# Substitutions in a minibinder against a bacterial B12-binding domain

The surface that this binder covered, on a bacterial B12-binding domain-containing protein, was formed mainly by two helices and their neighbouring loops. It offered a largely hydrophobic patch interspersed with charged and polar side chains.

Target sequence: MREKKLKILLAKPGLDGHDVGVKVLGHALVDAGFEVVYTGLRKSIDDIVKMAEDHKVDLIGLSILSGTHLVICQQMNQAMKKANLTTPWIMGGNIPDDDVDAIVAAGATAAFPTGTTIEEVIDYCNELSQNS

Starting binder, 87 residues: MERYVREEVEFLGDFLPLLKENGVDNSEMKAKYLELKAVYDAVKDNYSDDSPDDGEDHRDLYFYISAVTAVYIRIIRKHYSKIKINF

Backbone model:
């Protein structure tokens, strides 16, 4: 059992109202021993980066189901560089398998495409905690 | 407190179709959710904005929320590898 509990920010940028999946993930992460901050719906990328700084989170998770994920990952990369923030960030949602490499190339630590299970994300977070 | 309860009732209701989409039986959770919803609907219209001290109504809602949440957590734990989320 590690001494430090990772703090994870979960966010839904843009106008995406599909939040059941990100809420289920948040509850599963808390049950697995992580601290979770959920931003709520419709936050700007700049708001998300500022919240990540203010809460000193260890991981940022972006939830995108609207099909805008490639645009959002470029905006996220730019905002993270502007803020000089090096916190790892991941992206999940309605992401085709073929888009995963582009999201990682844009600066995400991982992308979780359509069909990702709760277990896969928890395993990622456990691995991150062990390697930090 | 009323805002926290409203958000939780809405989320628990929204979780039921996600279980159905994943082929997970939601009948026990749904039955308990309907009990919670009936109690919530009976009291939400009796709240005026600034009356936080209707303690018995809040206590009843917390008990019902806890009962539904216990079922919900058991389902998630049981189906970690099966429930697909597009988060």

In the binder's first helix, Phe11 rested against target Lys23, Val24 and His27. In its third helix, Tyr72 hydrogen-bonded to target His27, and Arg77 formed a salt bridge with target Asp31. Its C-terminal tail made backbone hydrogen bonds with target Thr116, Ile118 and Glu119.

All structures and outcomes here were computed, and none was tested experimentally. Each design was made from and compared with the reference, the best design up to that point.

## Design 1: Phe15 to Ala, Ile73 to Val, Tyr80 to Lys

With Phe15 changed to Ala, Ile73 to Val and Tyr80 to Lys, the modelled interface improved, and this design became the reference. In the tail, Lys80 kept the backbone hydrogen bond to target Glu119 and the contact with Ile118, but no longer reached Ile122. Ala15 lost target Val24, Val73 still only grazed target Asp31, and binder Ile76 gained target Ile118. No single substitution could be credited.

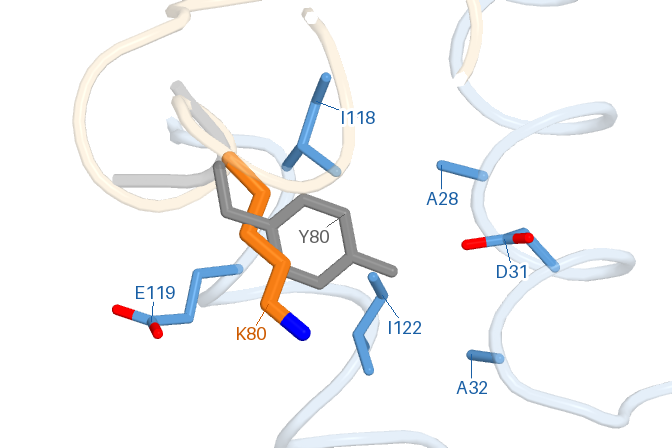
Tyr80 to Lys, with the old side chain gray, the new one orange and target residues, including Ile118, Glu119 and Ile122, blue. Here and below, any dashes link polar atoms that lie close in one sampled model; some don't hold up in repeat predictions, and the text doesn't count them.

## Design 2: Lys84 to Tyr

Changing Lys84 to Tyr gave a design predicted to bind worse, and it was set aside. The tyrosine kept the tail's contact with target Gly115 and added Thr117, while binder Ile85 gained target Gly21 and Val24. These added contacts did not explain the decline.

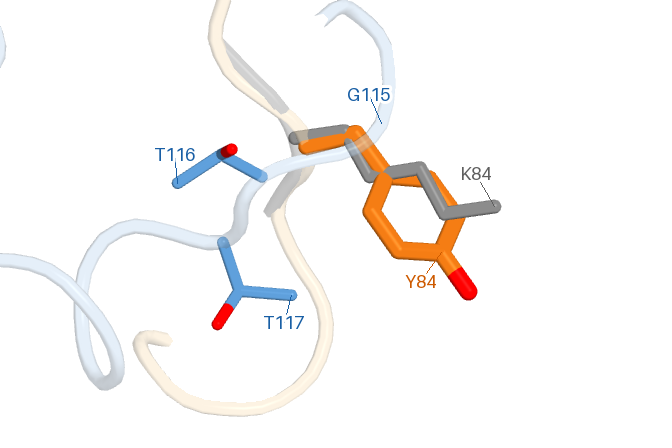
Lys84 to Tyr beside target Gly115, Thr116 and Thr117.

## Design 3: Asp60 to Ile, Phe87 to His

Asp60 to Ile with Phe87 to His improved the modelled interface, and both were carried forward. Position 60, in the third helix, made no lasting target contact either way. The terminal Phe87 had nestled among target Val22, Leu25, Phe112 and Val121, whereas His87 made only a backbone hydrogen bond with target Gly21. Meanwhile, binder Phe11 gained target Val20, and binder Leu18 gained target Val20 and Val24. A closer fit of the first helix may have outweighed the lost packing.

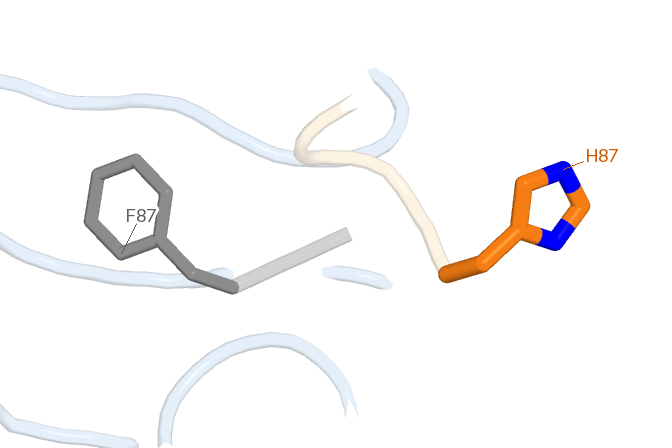
Phe87 to His, with the old binder laid onto the new pose and no target residue near enough to draw.

## Design 4: Tyr72 to Leu

The Tyr72 to Leu design was predicted to bind far better and became the reference. Tyrosine had touched target Val24 and His27 and hydrogen-bonded to the latter, while leucine made no persistent contact. Binder Val73 now settled against target Asp31, although binder Ile85 lost target Leu25. Perhaps the bulky ring had hindered the seating of the third helix, costing more than its hydrogen bond returned.

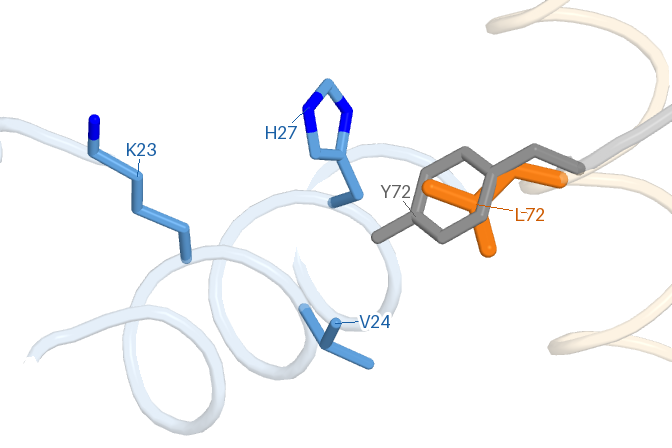
Tyr72 to Leu near target Lys23, Val24 and His27.

## Design 5: Lys80 to Leu, Ile83 to Gln, Asn86 to Val

After Lys80 to Leu, Ile83 to Gln and Asn86 to Val, the modelled interface deteriorated sharply, so design 4 remained the reference. The binder could not be placed reliably. Previously, Lys80 and Ile83 had lain against target Ile118, and Asn86 had hydrogen-bonded to the backbone of target Gly115. Swapping polar and hydrophobic character along the tail may have undone this fit.

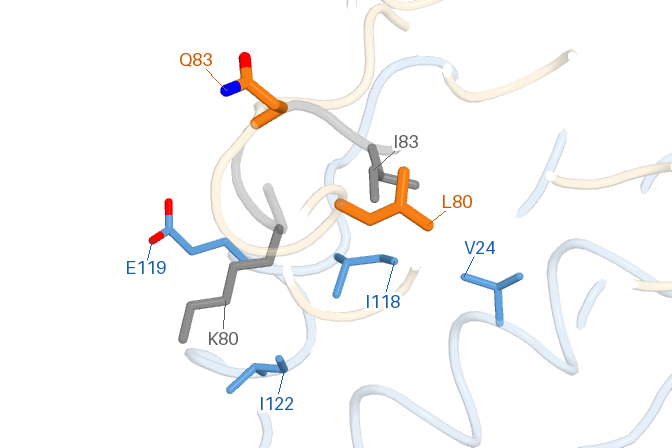
Lys80 to Leu and Ile83 to Gln, laid onto the earlier pose near target Val24, Ile118 and Glu119.

## Design 6: Phe11 to Glu, Ser81 to Thr

Phe11 to Glu with Ser81 to Thr gave a design predicted to bind far worse, and neither was kept. No dependable pose emerged. Phe11 had covered target Val20, Lys23, Val24 and His27, whereas Ser81 had only brushed target Thr117 and Glu119. Putting a charge in place of a ring on the valines was the likelier cause, though it was not tested alone.

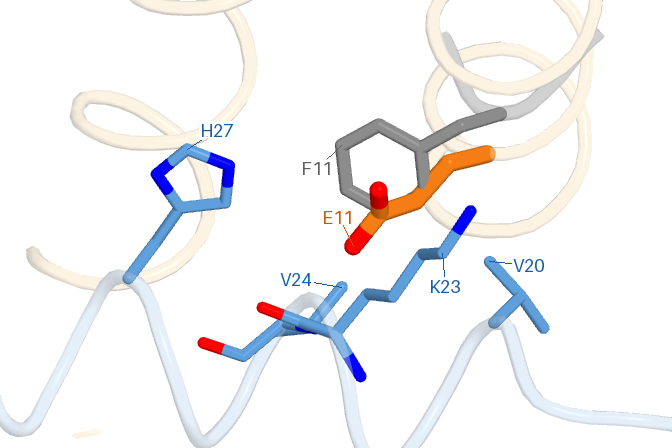
Phe11 to Glu, laid onto the earlier pose by target Val20, Lys23, Val24 and His27.

## Design 7: Ser27 to Thr, Val73 to Gly, His79 to Asn

The modelled interface deteriorated with binder Ser27 changed to Thr, Val73 to Gly and His79 to Asn, and the reference stood. Of these, only Val73 had steadily touched the target, at Asp31. Glycine lost that contact and tends to destabilize helices, making it a plausible but unproven cause.

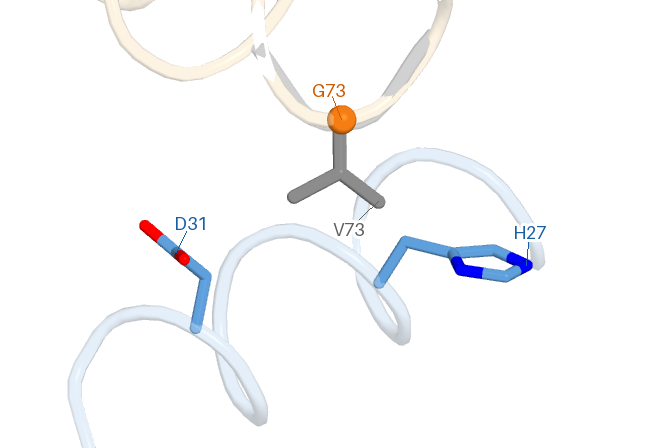
Val73 to Gly opposite target His27 and Asp31.

## Design 8: Lys80 to Arg, His87 to Phe

Lys80 to Arg with His87 to Phe left predicted binding about the same, and neither was adopted. Arg80 added a salt bridge to target Asp31, and Phe87 returned to its hydrophobic pocket around target Leu25 and Phe112. Losses elsewhere may have offset these gains: binder Leu18 left target Val24, and binder Ile85 traded packing at target Thr116 and Val121 for Gly21 and Val24.

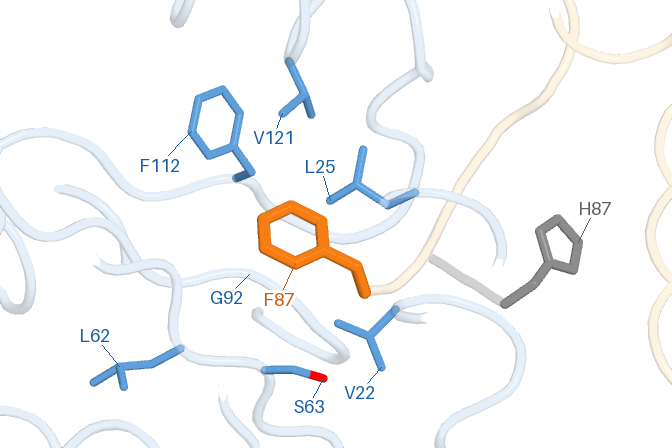
His87 to Phe among target Val22, Leu25, Phe112 and Val121, with the old binder laid onto the new pose.

## Design 9: Ser81 to Gly

Ser81 to Gly made little difference to the modelled interface and was not retained. Both residues merely skimmed target Thr117 and Glu119, suggesting that the serine hydroxyl contributed little.

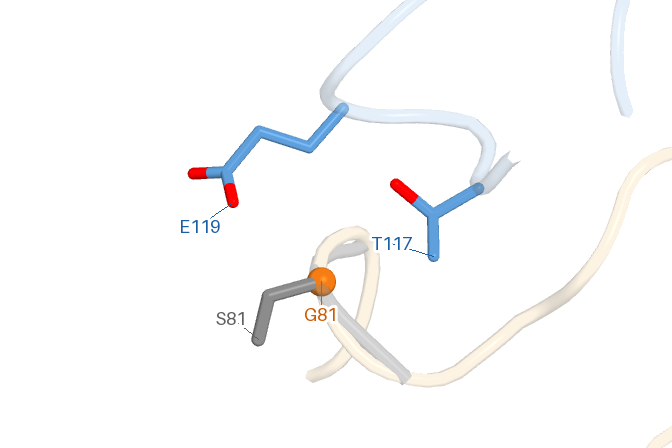
Ser81 to Gly beside target Thr117 and Glu119.

## Design 10: Lys80 to Arg

With Lys80 to Arg alone, the design was predicted to bind about as well as the reference, which stayed. Arginine preserved lysine's contacts, reached target Ile122 and paired with target Asp31, while binder His87 lost its bond to target Gly21. Surface salt bridges often gain little because both charges must shed water, which may have applied here.

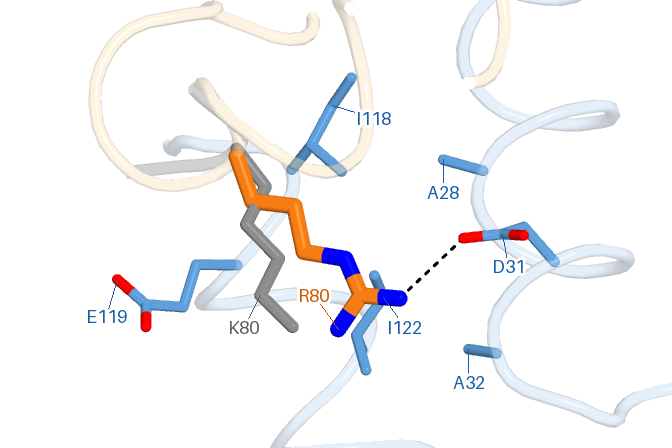
Lys80 to Arg near target Asp31, Ile118, Glu119 and Ile122.

## Design 11: Lys80 to Trp

Lys80 to Trp made the modelled interface deteriorate greatly and was discarded. The binder's placement became uncertain. Lysine had lain along target Ile118 and Glu119, where a large, rigid indole may not have fitted, although the smaller tyrosine ring had in the starting design.

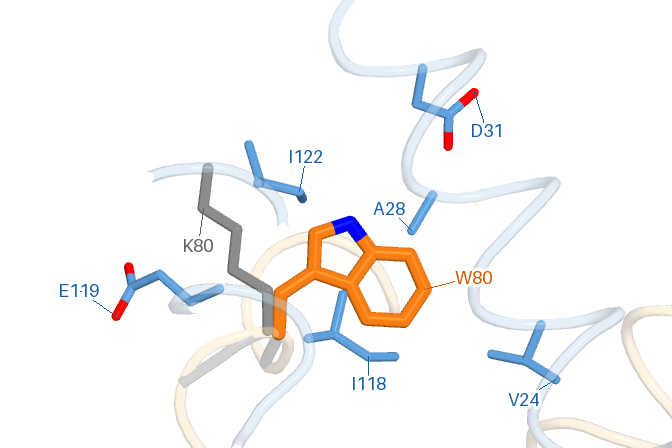
Lys80 to Trp, laid onto the earlier pose near target Ile118, Glu119 and Ile122.

## Design 12: Lys82 to Arg

Predicted binding was essentially unchanged by Lys82 to Arg, so the reference held. Neither side chain engaged the target steadily, and the charge was conserved. Binder Leu18 lost target Val24 and binder His87 lost target Gly21, without evident cost.

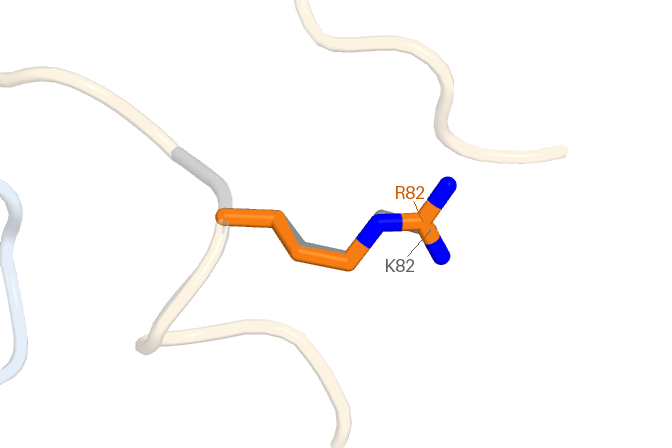
Lys82 to Arg, with no target residue close enough to show.

## Design 13: Val73 to Glu

The Val73 to Glu design was predicted to bind worse and was dropped. Glutamate gained a hydrogen bond to target His27 but gave up valine's contact with target Asp31. Repulsion between the neighbouring carboxylates may have outweighed the new bond.

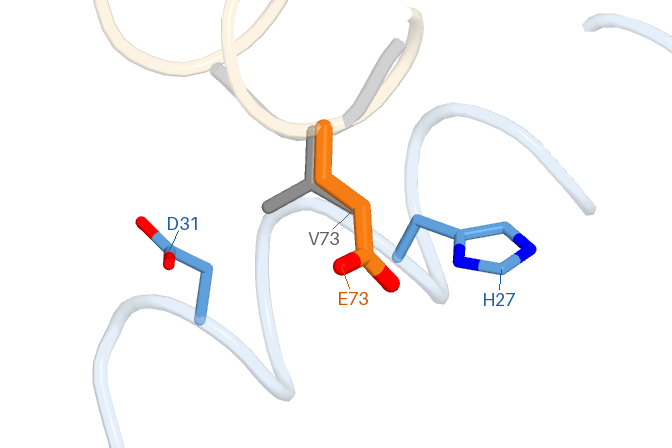
Val73 to Glu facing target His27 and Asp31.

## Design 14: Lys80 to Ile

On changing Lys80 to Ile, the modelled interface deteriorated severely, and lysine was kept. There was no reliable pose from which to read contacts. Isoleucine removed a positive charge beside target Glu119, and its branching close to the main chain may have disturbed the backbone hydrogen bond there.

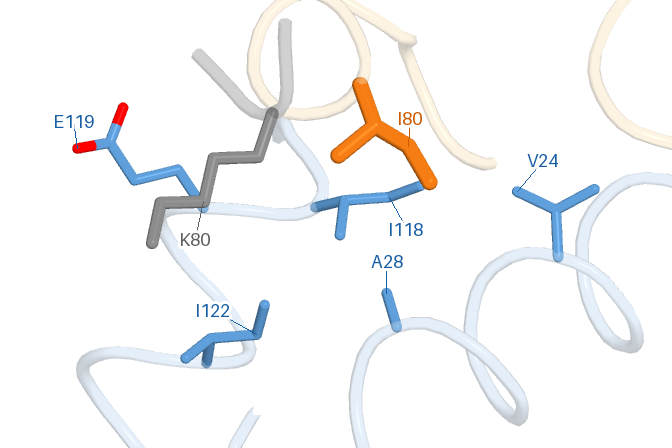
Lys80 to Ile, laid onto the earlier pose by target Ile118, Glu119 and Ile122.

## Design 15: Lys80 to Arg, Ser81 to Gly

Combining Lys80 to Arg and Ser81 to Gly left the modelled interface comparable, and the reference was unchanged. Arg80 again paired with target Asp31, and Gly81 hardly met the target. Each substitution had been neutral alone, and together they revealed no hidden benefit.

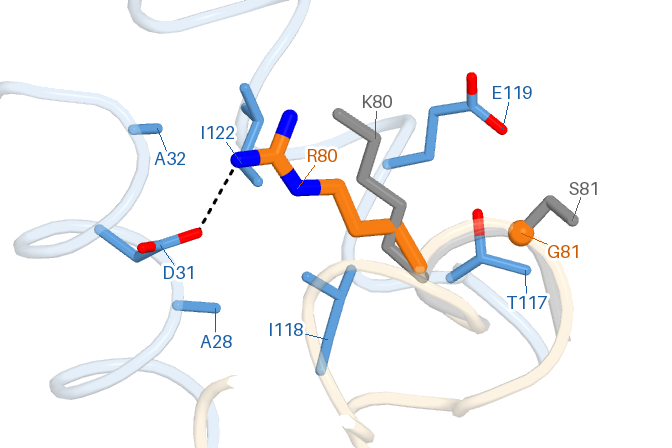
Lys80 to Arg and Ser81 to Gly near target Asp31, Thr117, Ile118 and Glu119.

## Design 16: Val73 to His, Lys80 to His

With Val73 to His and Lys80 to His, the design was predicted to bind worse and was not adopted. His73 touched target Asp31 and hydrogen-bonded to target His27, and His80 retained lysine's contacts. Binder Asn86, however, lost its hydrogen bond to target Gly115. That loss or the reduced positive charge at position 80 may have mattered.

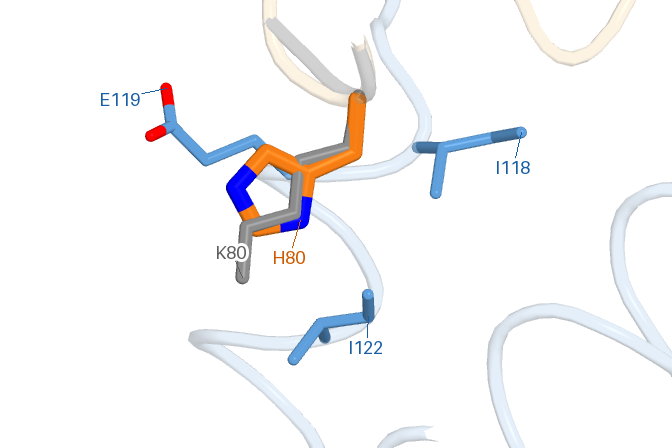
Lys80 to His against target Ile118, Glu119 and Ile122.

## The resulting binder

Design 4 was the best overall and was predicted to bind far better than the start. It carried Phe15 to Ala, Asp60 to Ile, Tyr72 to Leu, Ile73 to Val, Tyr80 to Lys and Phe87 to His.

Final sequence: MERYVREEVEFLGDALPLLKENGVDNSEMKAKYLELKAVYDAVKDNYSDDSPDDGEDHRILYFYISAVTAVLVRIIRKHKSKIKINH

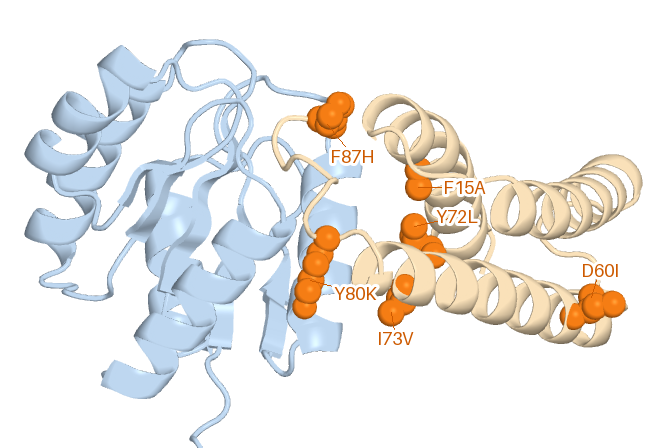
The whole final complex, with the target pale blue, the binder pale orange and side chains that differ from the start as orange spheres.

## What the predictions favored

The predictions favored a binder that covered target Val20 and Val24 with hydrophobic side chains, here Phe11 and Leu18. In the third helix, they preferred leucine to tyrosine at position 72, the clearest isolated gain, alongside a compact Val73, a hydrophobic Ile76 and Arg77 paired with target Asp31. The tail was held by backbone hydrogen bonds, with Ile83 and Ile85 against target Ile118 and polar Asn86 bonded to target Gly115. Position 80 did best with a long, flexible, positive side chain, either lysine or arginine, while positions 81 and 82 tolerated glycine and arginine, respectively.

The predictions disfavored tryptophan or isoleucine at binder position 80, glutamate at 73 and tyrosine at 84. Glutamate at 11 and glycine at 73 were also suspect, though tested only alongside other substitutions. An added contact was not enough on its own to improve predicted binding.